# Fitting a Minibinder to Immunity Protein 50

How does a small protein grip a surface that mixes acidic side chains, greasy patches and exposed loop backbone? Burying hydrophobic groups is favorable, but polar groups stripped of water need new partners. This site on Immunity protein 50 poses that problem to a 75-residue minibinder.

Target sequence: MTLVEDLFTSQDYRRAAEPINWDPLKEQDALDDAQLLDCRVCPTANRAALLFEMRSALFYPMGNSALLVVRGLRSFQWDGVPQQQKLMAFSVVSSRPSRITDGGLRLELEFFPDGKVSVSGDRADFYLLEAHGIPEGPPGYPGRNLDQDRHELPSWNSDCTVLQSATTGAG

Starting binder: MSEEVEIYRVETKSGFVVYYEVVDDGLVRVVPINADAPEELEVDRIDEIPEDLVLSIRRRRIGRASFERLKRVLA

Predicted complex (target, then binder):
């Protein structure tokens, strides 16, 4: 049994057996129509993670969730909006990976209805996941009550299977 | 046969997102794949969508397996 959070808390979790075909650490806009559900920053581990809803993502024929883990964290910036309505998630409209000095990675995300994330670090792992116990389709939007729909979404304590993965960054 | 499918993604100012399969590129004909598309968005061509409703229109080429998953999820 693997929990989503185990992929974040482990210093060197198992790399997936299958390489990913459309790699968000290299390809522009690979995360189109994924939705950002949550992030974590652990300062003592120098690590950040972004948790994604993937059921409506355009370029993945499988997987209902994903986790990006940035290790050797250099920067994390969230430019959000005031919470003025009960929107469930931030849909990715742009994802832009780039290389930075010393072989590290920067990933810049832009969202609808608004919002931006910029994260950079020495290396990153991206895990395409099947979180267990949630429906095939995501909750309907707009207008759904997030508290009532929470069991339909992947979470940090979801049991999961890693379907594919990618890694990039300095050795 | 593995092949790519062209789609449009239309997002309205009111927050609806509708996806369309491009079915005849020579005439730019489309078919919506969302089961519950609003009537104003049930169009045969992308240029028939009232411009005052639209926040964004994006065209993408995706793999057939990804397209079939998207149709299933939106049914």
């Amino acid at each position: 049994m693997t929990l989503v959070e185990d992929l974040f808390t482990s210093q060197d979790y198992r790399r997936a057996a299958e390489p990913i075909n459309w790699d968000p650490l290299k390809e522009q806009d690979a995360l189109d129509d994924a939705q950002l559900l949550d992030c974590r920053v652990c300062p003592t581990a120098n690590r950040a993670a972004l948790l994604f809803e993937m059921r409506s993502a355009l370029f993945y024929p499988m997987g209902n969730s994903a986790l990006l883990v940035v290790r050797g964290l250099r920067s994390f910036q969230w430019d959000g909006v005031p919470q003025q309505q009960k929107l469930m998630a931030f849909s990715v409209v742009s994802s832009r990976p780039s290389r930075i000095t010393d072989g590290g990675l920067r990933l810049e995300l832009e969202f609808f209805p608004d919002g931006k994330v910029s994260v950079s670090g020495d290396r990153a792992d991206f895990y395409l996941l099947e979180a267990h116990g949630i429906p095939e389709g995501p909750p309907g939007y707009p207008g759904r009550n997030l508290d009532q729909d929470r069991h339909e979404l992947p979470s940090w304590n979801s049991d999961c299977t890693v379907l594919q993965s990618a890694t990039t960054g300095a050795g | 046969m593995s092949e790519e499918v062209e789609i449009y993604r239309v997002e309205t100012k009111s927050g609806f997102v509708v996806y369309y399969e491009v079915v005849d590129d020579g005439l730019v004909r489309v078919v919506p794949i969302n089961a519950d598309a609003p009537e104003e968005l049930e169009v045969d061509r992308i240029d028939e969508i009232p411009e005052d409703l639209v926040l964004s229109i994006r065209r993408r080429r995706i793999g057939r397996a990804s397209f079939e998953r998207l149709k299933r999820v939106l049914a």

All structures and binding changes here are computed, not measured. Each candidate is compared with the parent sequence, the best design so far, and its mutations are dropped unless stated otherwise. Residues belong to the binder unless labelled as the target's.

## The strands and the helix

Q: Arg9 and Arg72 form salt bridges with target Asp33 and Glu136, Arg61 grazes target Phe59, and Leu70 rests against target Ser56. What do Arg9Glu, Arg61Asn, Leu70Phe and Arg72Lys do?

A: Predicted binding is far weaker, with no reliable pose. Repulsion between Glu9 and target Asp33 may contribute.

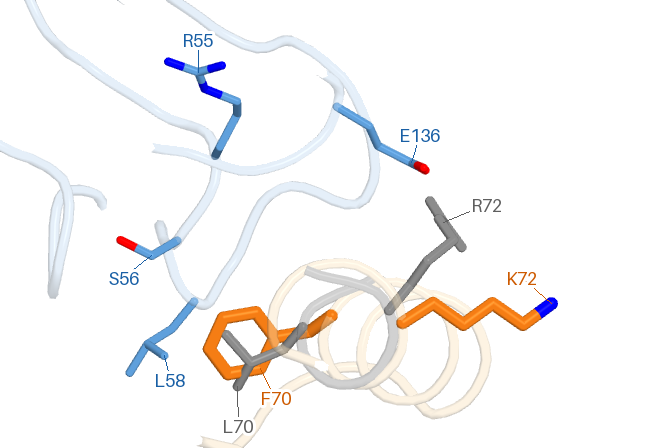
Leu70Phe and Arg72Lys overlaid on the parent pose near target Ser56 and Glu136, with old side chains gray, new ones orange and target residues blue. Throughout, dashed lines are the polar contacts of just the one model drawn; some don't hold up in repeat predictions, and the text doesn't count them.

Q: On the helix, Arg69 hydrogen-bonds to the backbone of target Met54, Arg55, Tyr60 and Gly63. What if Arg69Glu accompanies Arg9Lys, opposite target Asp33?

A: The pair is predicted to be very harmful, leaving the binder's placement uncertain. Lysine keeps its position's charge, but glutamate cannot donate hydrogen bonds to backbone carbonyls, making it the likelier cause.

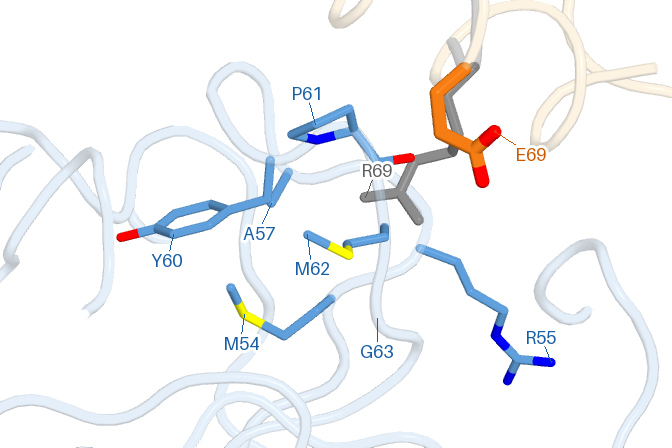
Arg69Glu overlaid on the parent pose near target Met54, Arg55, Tyr60 and Gly63.

Q: In the strands, Glu11 touches target Phe112, and Ile62 touches target Leu58 and Phe59. How do Glu11Lys and Ile62Met fare?

A: They are predicted to diminish binding sharply. No dependable pose emerges, but charge reversal or the loss of isoleucine's branched shape could matter.

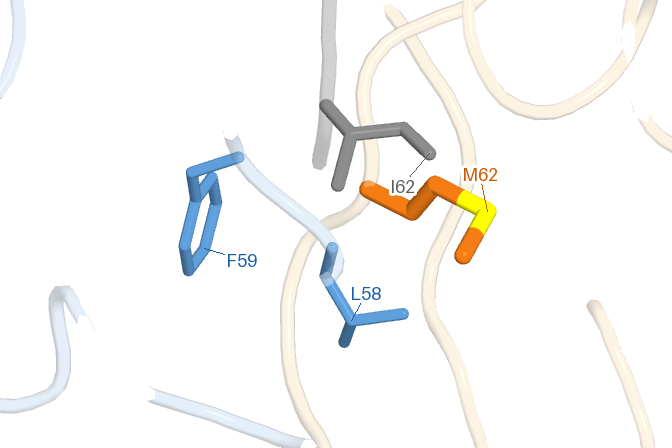
Ile62Met overlaid on the parent pose beside target Leu58 and Phe59.

Q: Arg58 hydrogen-bonds to the backbone of target Val93. What about Arg58Val, with Arg61Tyr and Ile62Leu near target Phe59 and Arg69Lys at the target's loop backbone?

A: Predicted binding is much weaker and the contacts are unresolved. Lysine may lack the spread of donors that arginine offers, though nothing isolates that mutation.

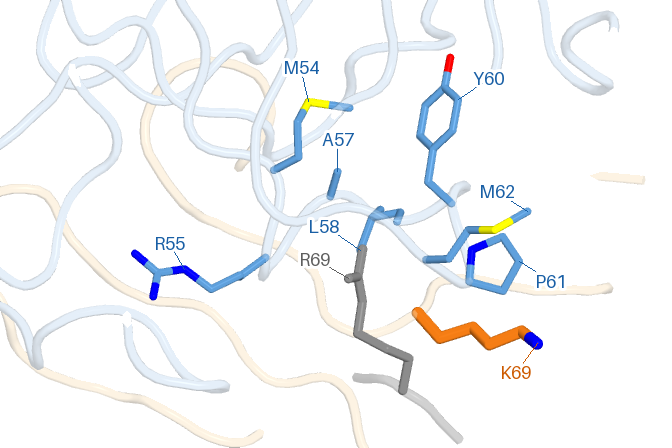
Arg69Lys overlaid on the parent pose near target Met54, Arg55 and Tyr60.

Q: What follows from Arg61Leu, at the edge of target Phe59, and Leu70Val, against target Ser56?

A: They are predicted to be very harmful, without a trustworthy pose. Valine is shorter than leucine and less suited to helices, which may contribute.

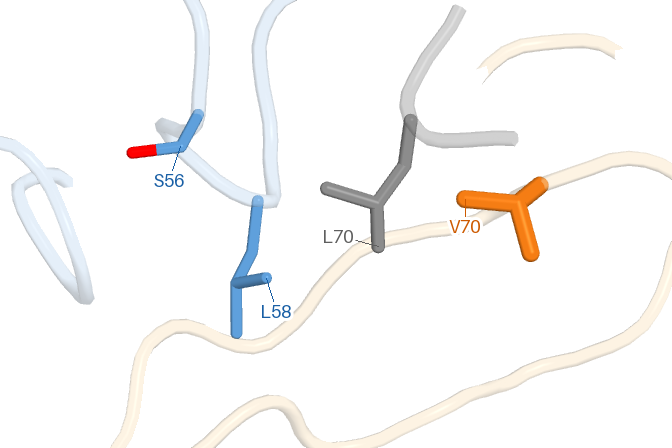
Leu70Val overlaid on the parent pose near target Ser56 and Leu58.

Q: Val73 leans on target Pro138. What if Val73Ala joins Arg69Glu at the target's loop backbone?

A: Predicted binding is far weaker, with no settled arrangement. The candidate probably sacrifices both hydrogen bonds and nonpolar contact.

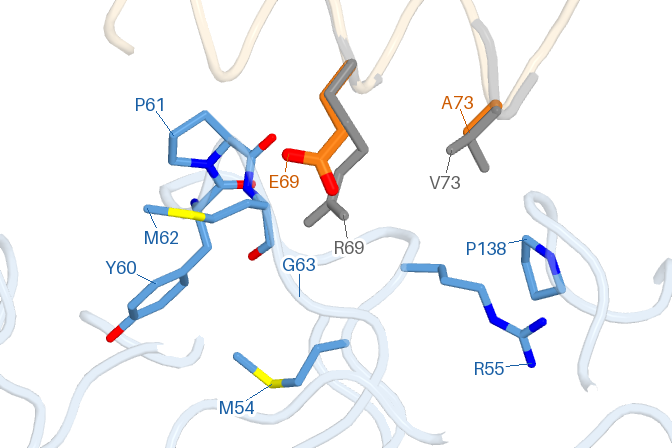
Arg69Glu and Val73Ala overlaid on the parent pose near target Arg55, Tyr60 and Pro138.

Q: Ile7 brushes target Leu58, and Glu11 meets target Phe112. How do Ile7Asp and Glu11Leu fare on the first strand?

A: They are predicted to diminish binding greatly, and the pose is uncertain. Aspartate plausibly suits neither a strand nor a greasy neighbor.

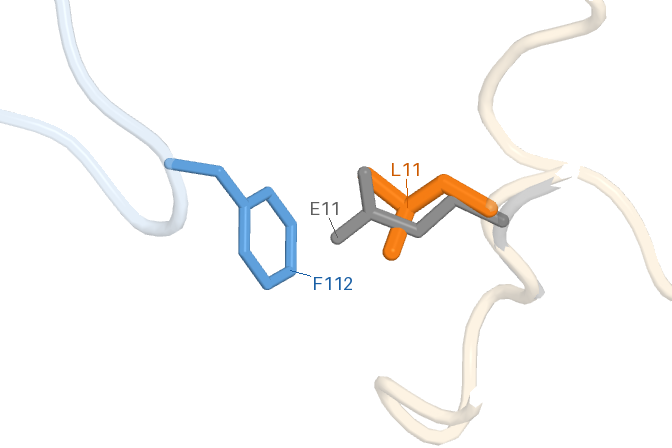
Glu11Leu overlaid on the parent pose beside target Phe112.

Q: Tyr19 hydrogen-bonds to target Asp33 and touches target Leu58, Ala65 meets target Pro61, and loop residues Val31 and Glu42 lack steady contacts. What about Tyr19Val, Val31Gly, Glu42Val and Ala65Lys?

A: The set is predicted to be very harmful, yielding no reliable complex. Losing tyrosine's hydroxyl or crowding target Pro61 with lysine could explain it.

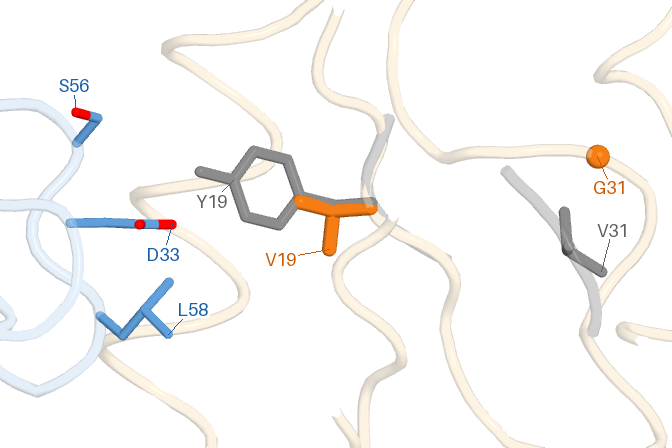
Tyr19Val and Val31Gly overlaid on the parent pose near target Asp33, Ser56 and Leu58.

## Around the strand–helix junction

Q: Neither Phe16, on the second strand, nor Gly63, just before the helix, steadily contacts the target. What do Phe16His and Gly63Pro do?

A: They are predicted to boost binding, and this candidate becomes the parent sequence. Pro63 meets target Phe59, Ser66 hydrogen-bonds to the backbone of target Tyr60, and Leu74 replaces Val73 against target Pro138. Arg69 loses its bond to target Arg55, and His16 finds no steady partner. Proline may stiffen the junction while adding nonpolar surface, but its effect is not isolated.

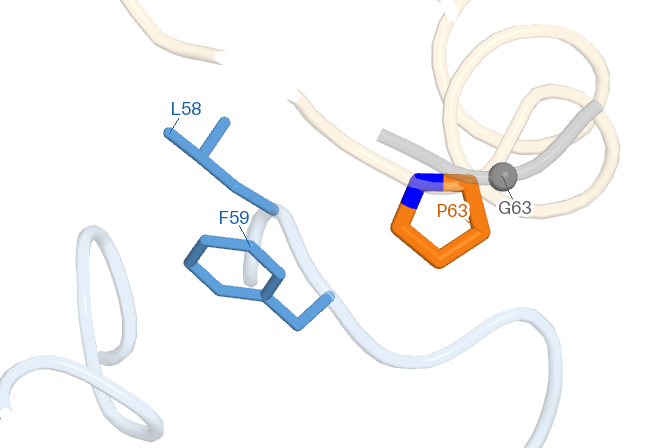
Gly63Pro beside target Leu58 and Phe59.

Q: Arg58 now forms salt bridges with target Asp32 and Asp33, as Arg72 does with target Glu136. What follows from Arg58Tyr and Arg72Ala?

A: Predicted binding is weaker. Neither replacement holds a contact, although Tyr19 gains one with target Leu58. Lost charge pairing is the likely reason.

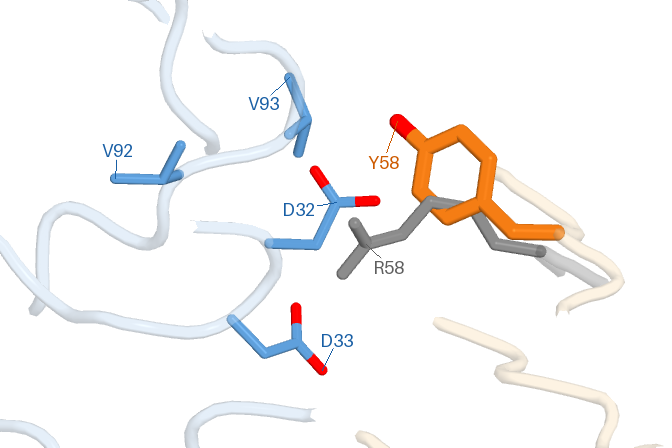
Arg58Tyr near target Asp32, Asp33 and Val93.

Q: Pro63 lies against target Phe59, and Val73 now against target Glu136. How do Pro63Gly and Val73Glu fare?

A: They are predicted to be very harmful, with no dependable pose. Glycine may loosen the junction, while glutamate may repel target Glu136.

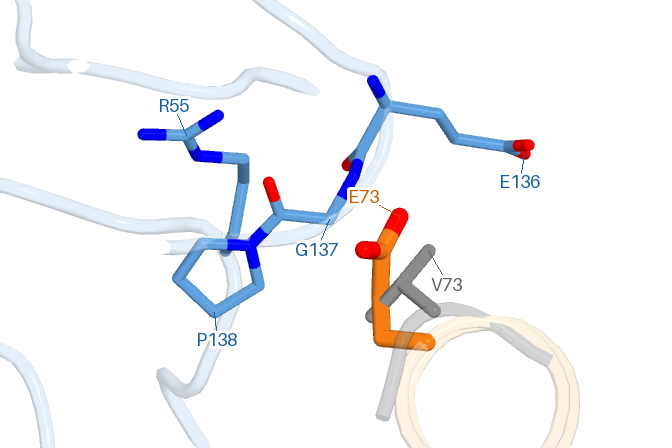
Val73Glu overlaid on the parent pose near target Glu136 and Pro138.

## The binding face and its surroundings

Q: Leu27, on the third strand, and Lys71, on the helix, have no steady target partners. What about Leu27Val and Lys71Arg?

A: Predicted binding is stronger, so both enter the parent sequence. Val17 gains contact with target Phe112, and Tyr19 with target Asp33 and Leu58. Arg58 loses its bridge to target Asp33, and Arg60 leaves target Leu58. Neither new residue engages the target, so direct contacts do not explain the gain.

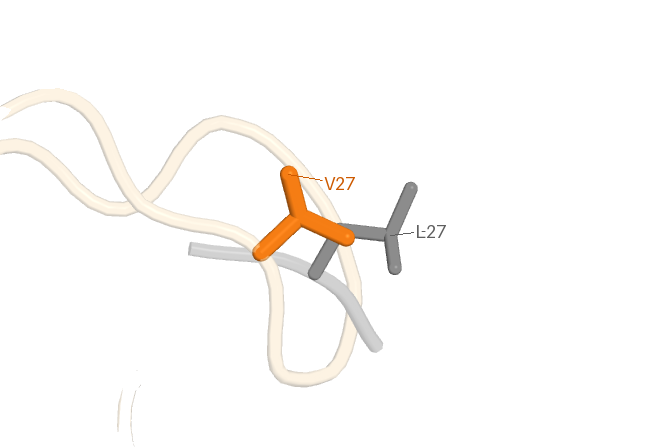
Leu27Val, with the old binder overlaid on the new pose and no target residue close enough to draw.

Q: His16 now touches target Pro142, Ser66 bonds to the backbone of target Phe59 and Tyr60, Arg71 lacks a partner, and Val73 meets target Glu136 and Pro138. What do His16Arg, Ser66Ala, Arg71Leu and Val73Glu do?

A: They are predicted to diminish binding severely, leaving the pose unresolved. Removing serine's hydroxyl and setting acid beside acid are plausible causes.

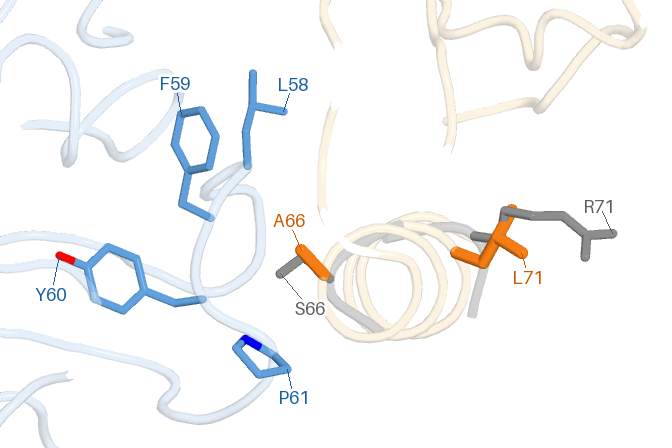
Ser66Ala and Arg71Leu overlaid on the parent pose near target Phe59 and Tyr60.

Q: Arg60 forms a salt bridge with target Asp32, and Leu70 touches target Ser56. How do Arg60Asp and Leu70Lys fare?

A: The pair is predicted to be harmful. Lys70 hydrogen-bonds to the backbone of target Ser56 and Ala57 and meets target Leu58, which Asp60 only grazes. These gains apparently cannot offset the missing bridge and lost packing at target Phe112 and Asp33.

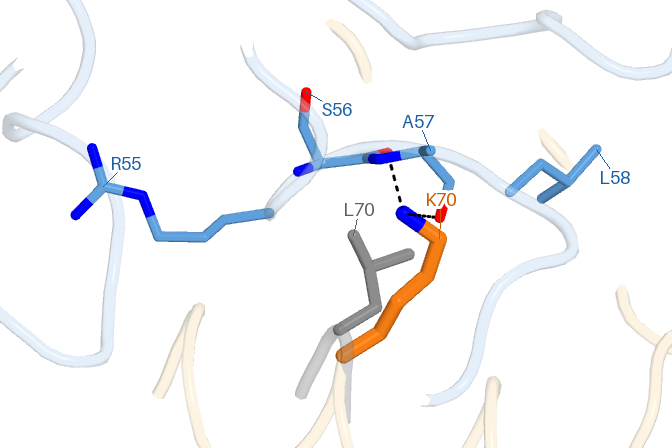
Leu70Lys beside target Ser56, Ala57 and Leu58.

Q: Arg9 pairs with target Asp33, and Ile62 sits against target Leu58 and Phe59. What about the aromatic mutations Arg9Phe and Ile62Trp?

A: Predicted binding is far weaker, without a reliable placement. Phenylalanine cannot form the salt bridge, and tryptophan may be too bulky.

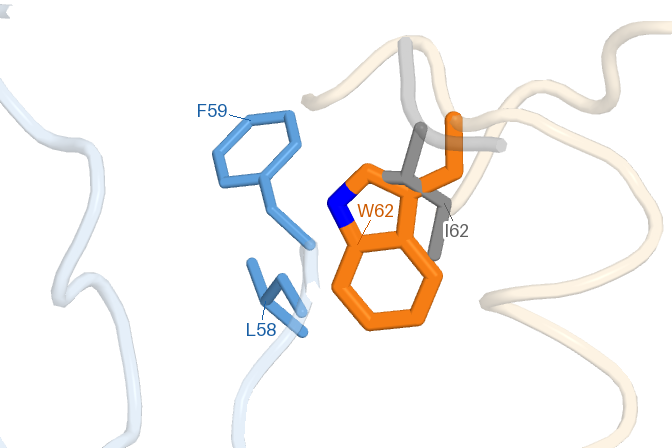
Ile62Trp overlaid on the parent pose beside target Leu58 and Phe59.

Q: Glu4, on the first strand, and loop residues Asp24, Val31 and Glu42 make no lasting target contact. What follows from Glu4Tyr, Asp24Glu, Val31Gly and Glu42Asp?

A: Together they are predicted to be helpful, and all join the parent sequence. None engages the target, but Pro63 reaches target Trp22 and Arg69 regains its bond to target Arg55. The effect seems indirect, and its source is unclear.

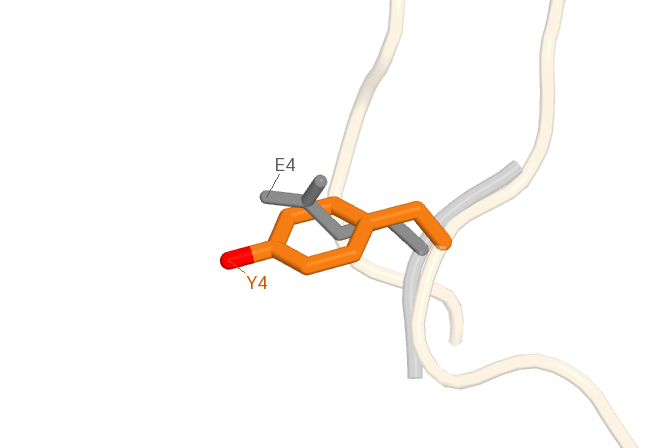
Glu4Tyr, with no target residue close enough to draw.

Q: Arg69 bonds to the target's loop backbone, and Val73 touches target Glu136 and Pro138. What do Arg69Gly and Val73Ile do?

A: Predicted binding is much weaker. Ile73 meets target Arg55 and Pro138, but Gly69 holds nothing, and contacts with target Trp22 and Pro142 lapse. Losing arginine's hydrogen bonds probably outweighs scattered gains elsewhere.

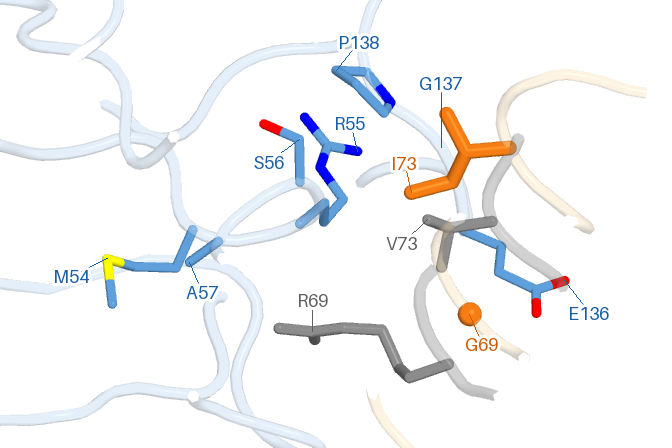
Arg69Gly and Val73Ile near target Met54, Arg55, Glu136 and Pro138.

## The whole interface

The best design carries Glu4Tyr, Phe16His, Asp24Glu, Leu27Val, Val31Gly, Glu42Asp, Gly63Pro and Lys71Arg. Its modelled interface is confident, and its predicted binding is far stronger than the starting binder's.

Final binder: MSEYVEIYRVETKSGHVVYYEVVEDGVVRVGPINADAPEELDVDRIDEIPEDLVLSIRRRRIPRASFERLRRVLA

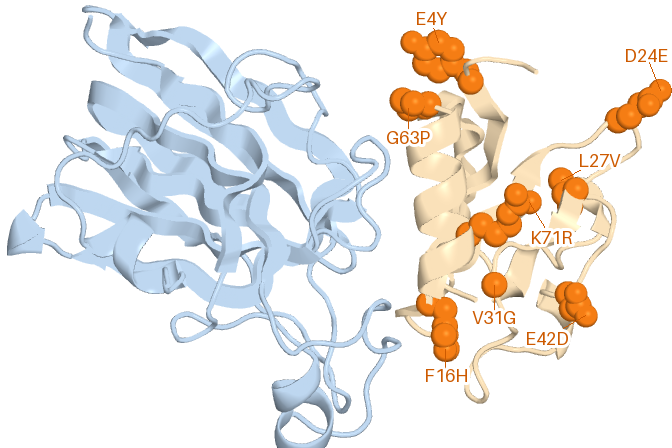
The final complex, with the target pale blue, the binder pale orange and side chains that differ from the start as orange spheres.

The predictions favor hydrogen-bond donors facing the target's loop backbone, namely Arg69 and Ser66. They favor complementary charges: Arg9, Arg60 and Arg72 opposite target Asp33, Asp32 and Glu136, with Tyr19 also bonding to target Asp33 and Asp36 pairing with target Lys86.

They also favor compact nonpolar side chains: Ile62 and Pro63 around target Phe59, Ala65 at target Pro61, Leu70 at target Ser56, Val73 at target Pro138, and Val17 and Leu55 at target Phe112.

They disfavor replacing Arg69, reshaping Ile62, removing the salt-bridging arginines or placing acids opposite target acids. Because mutations come in groups, each preference is an inference. Every predicted gain comes from changing positions that lack steady target contacts while leaving the contacting residues in place.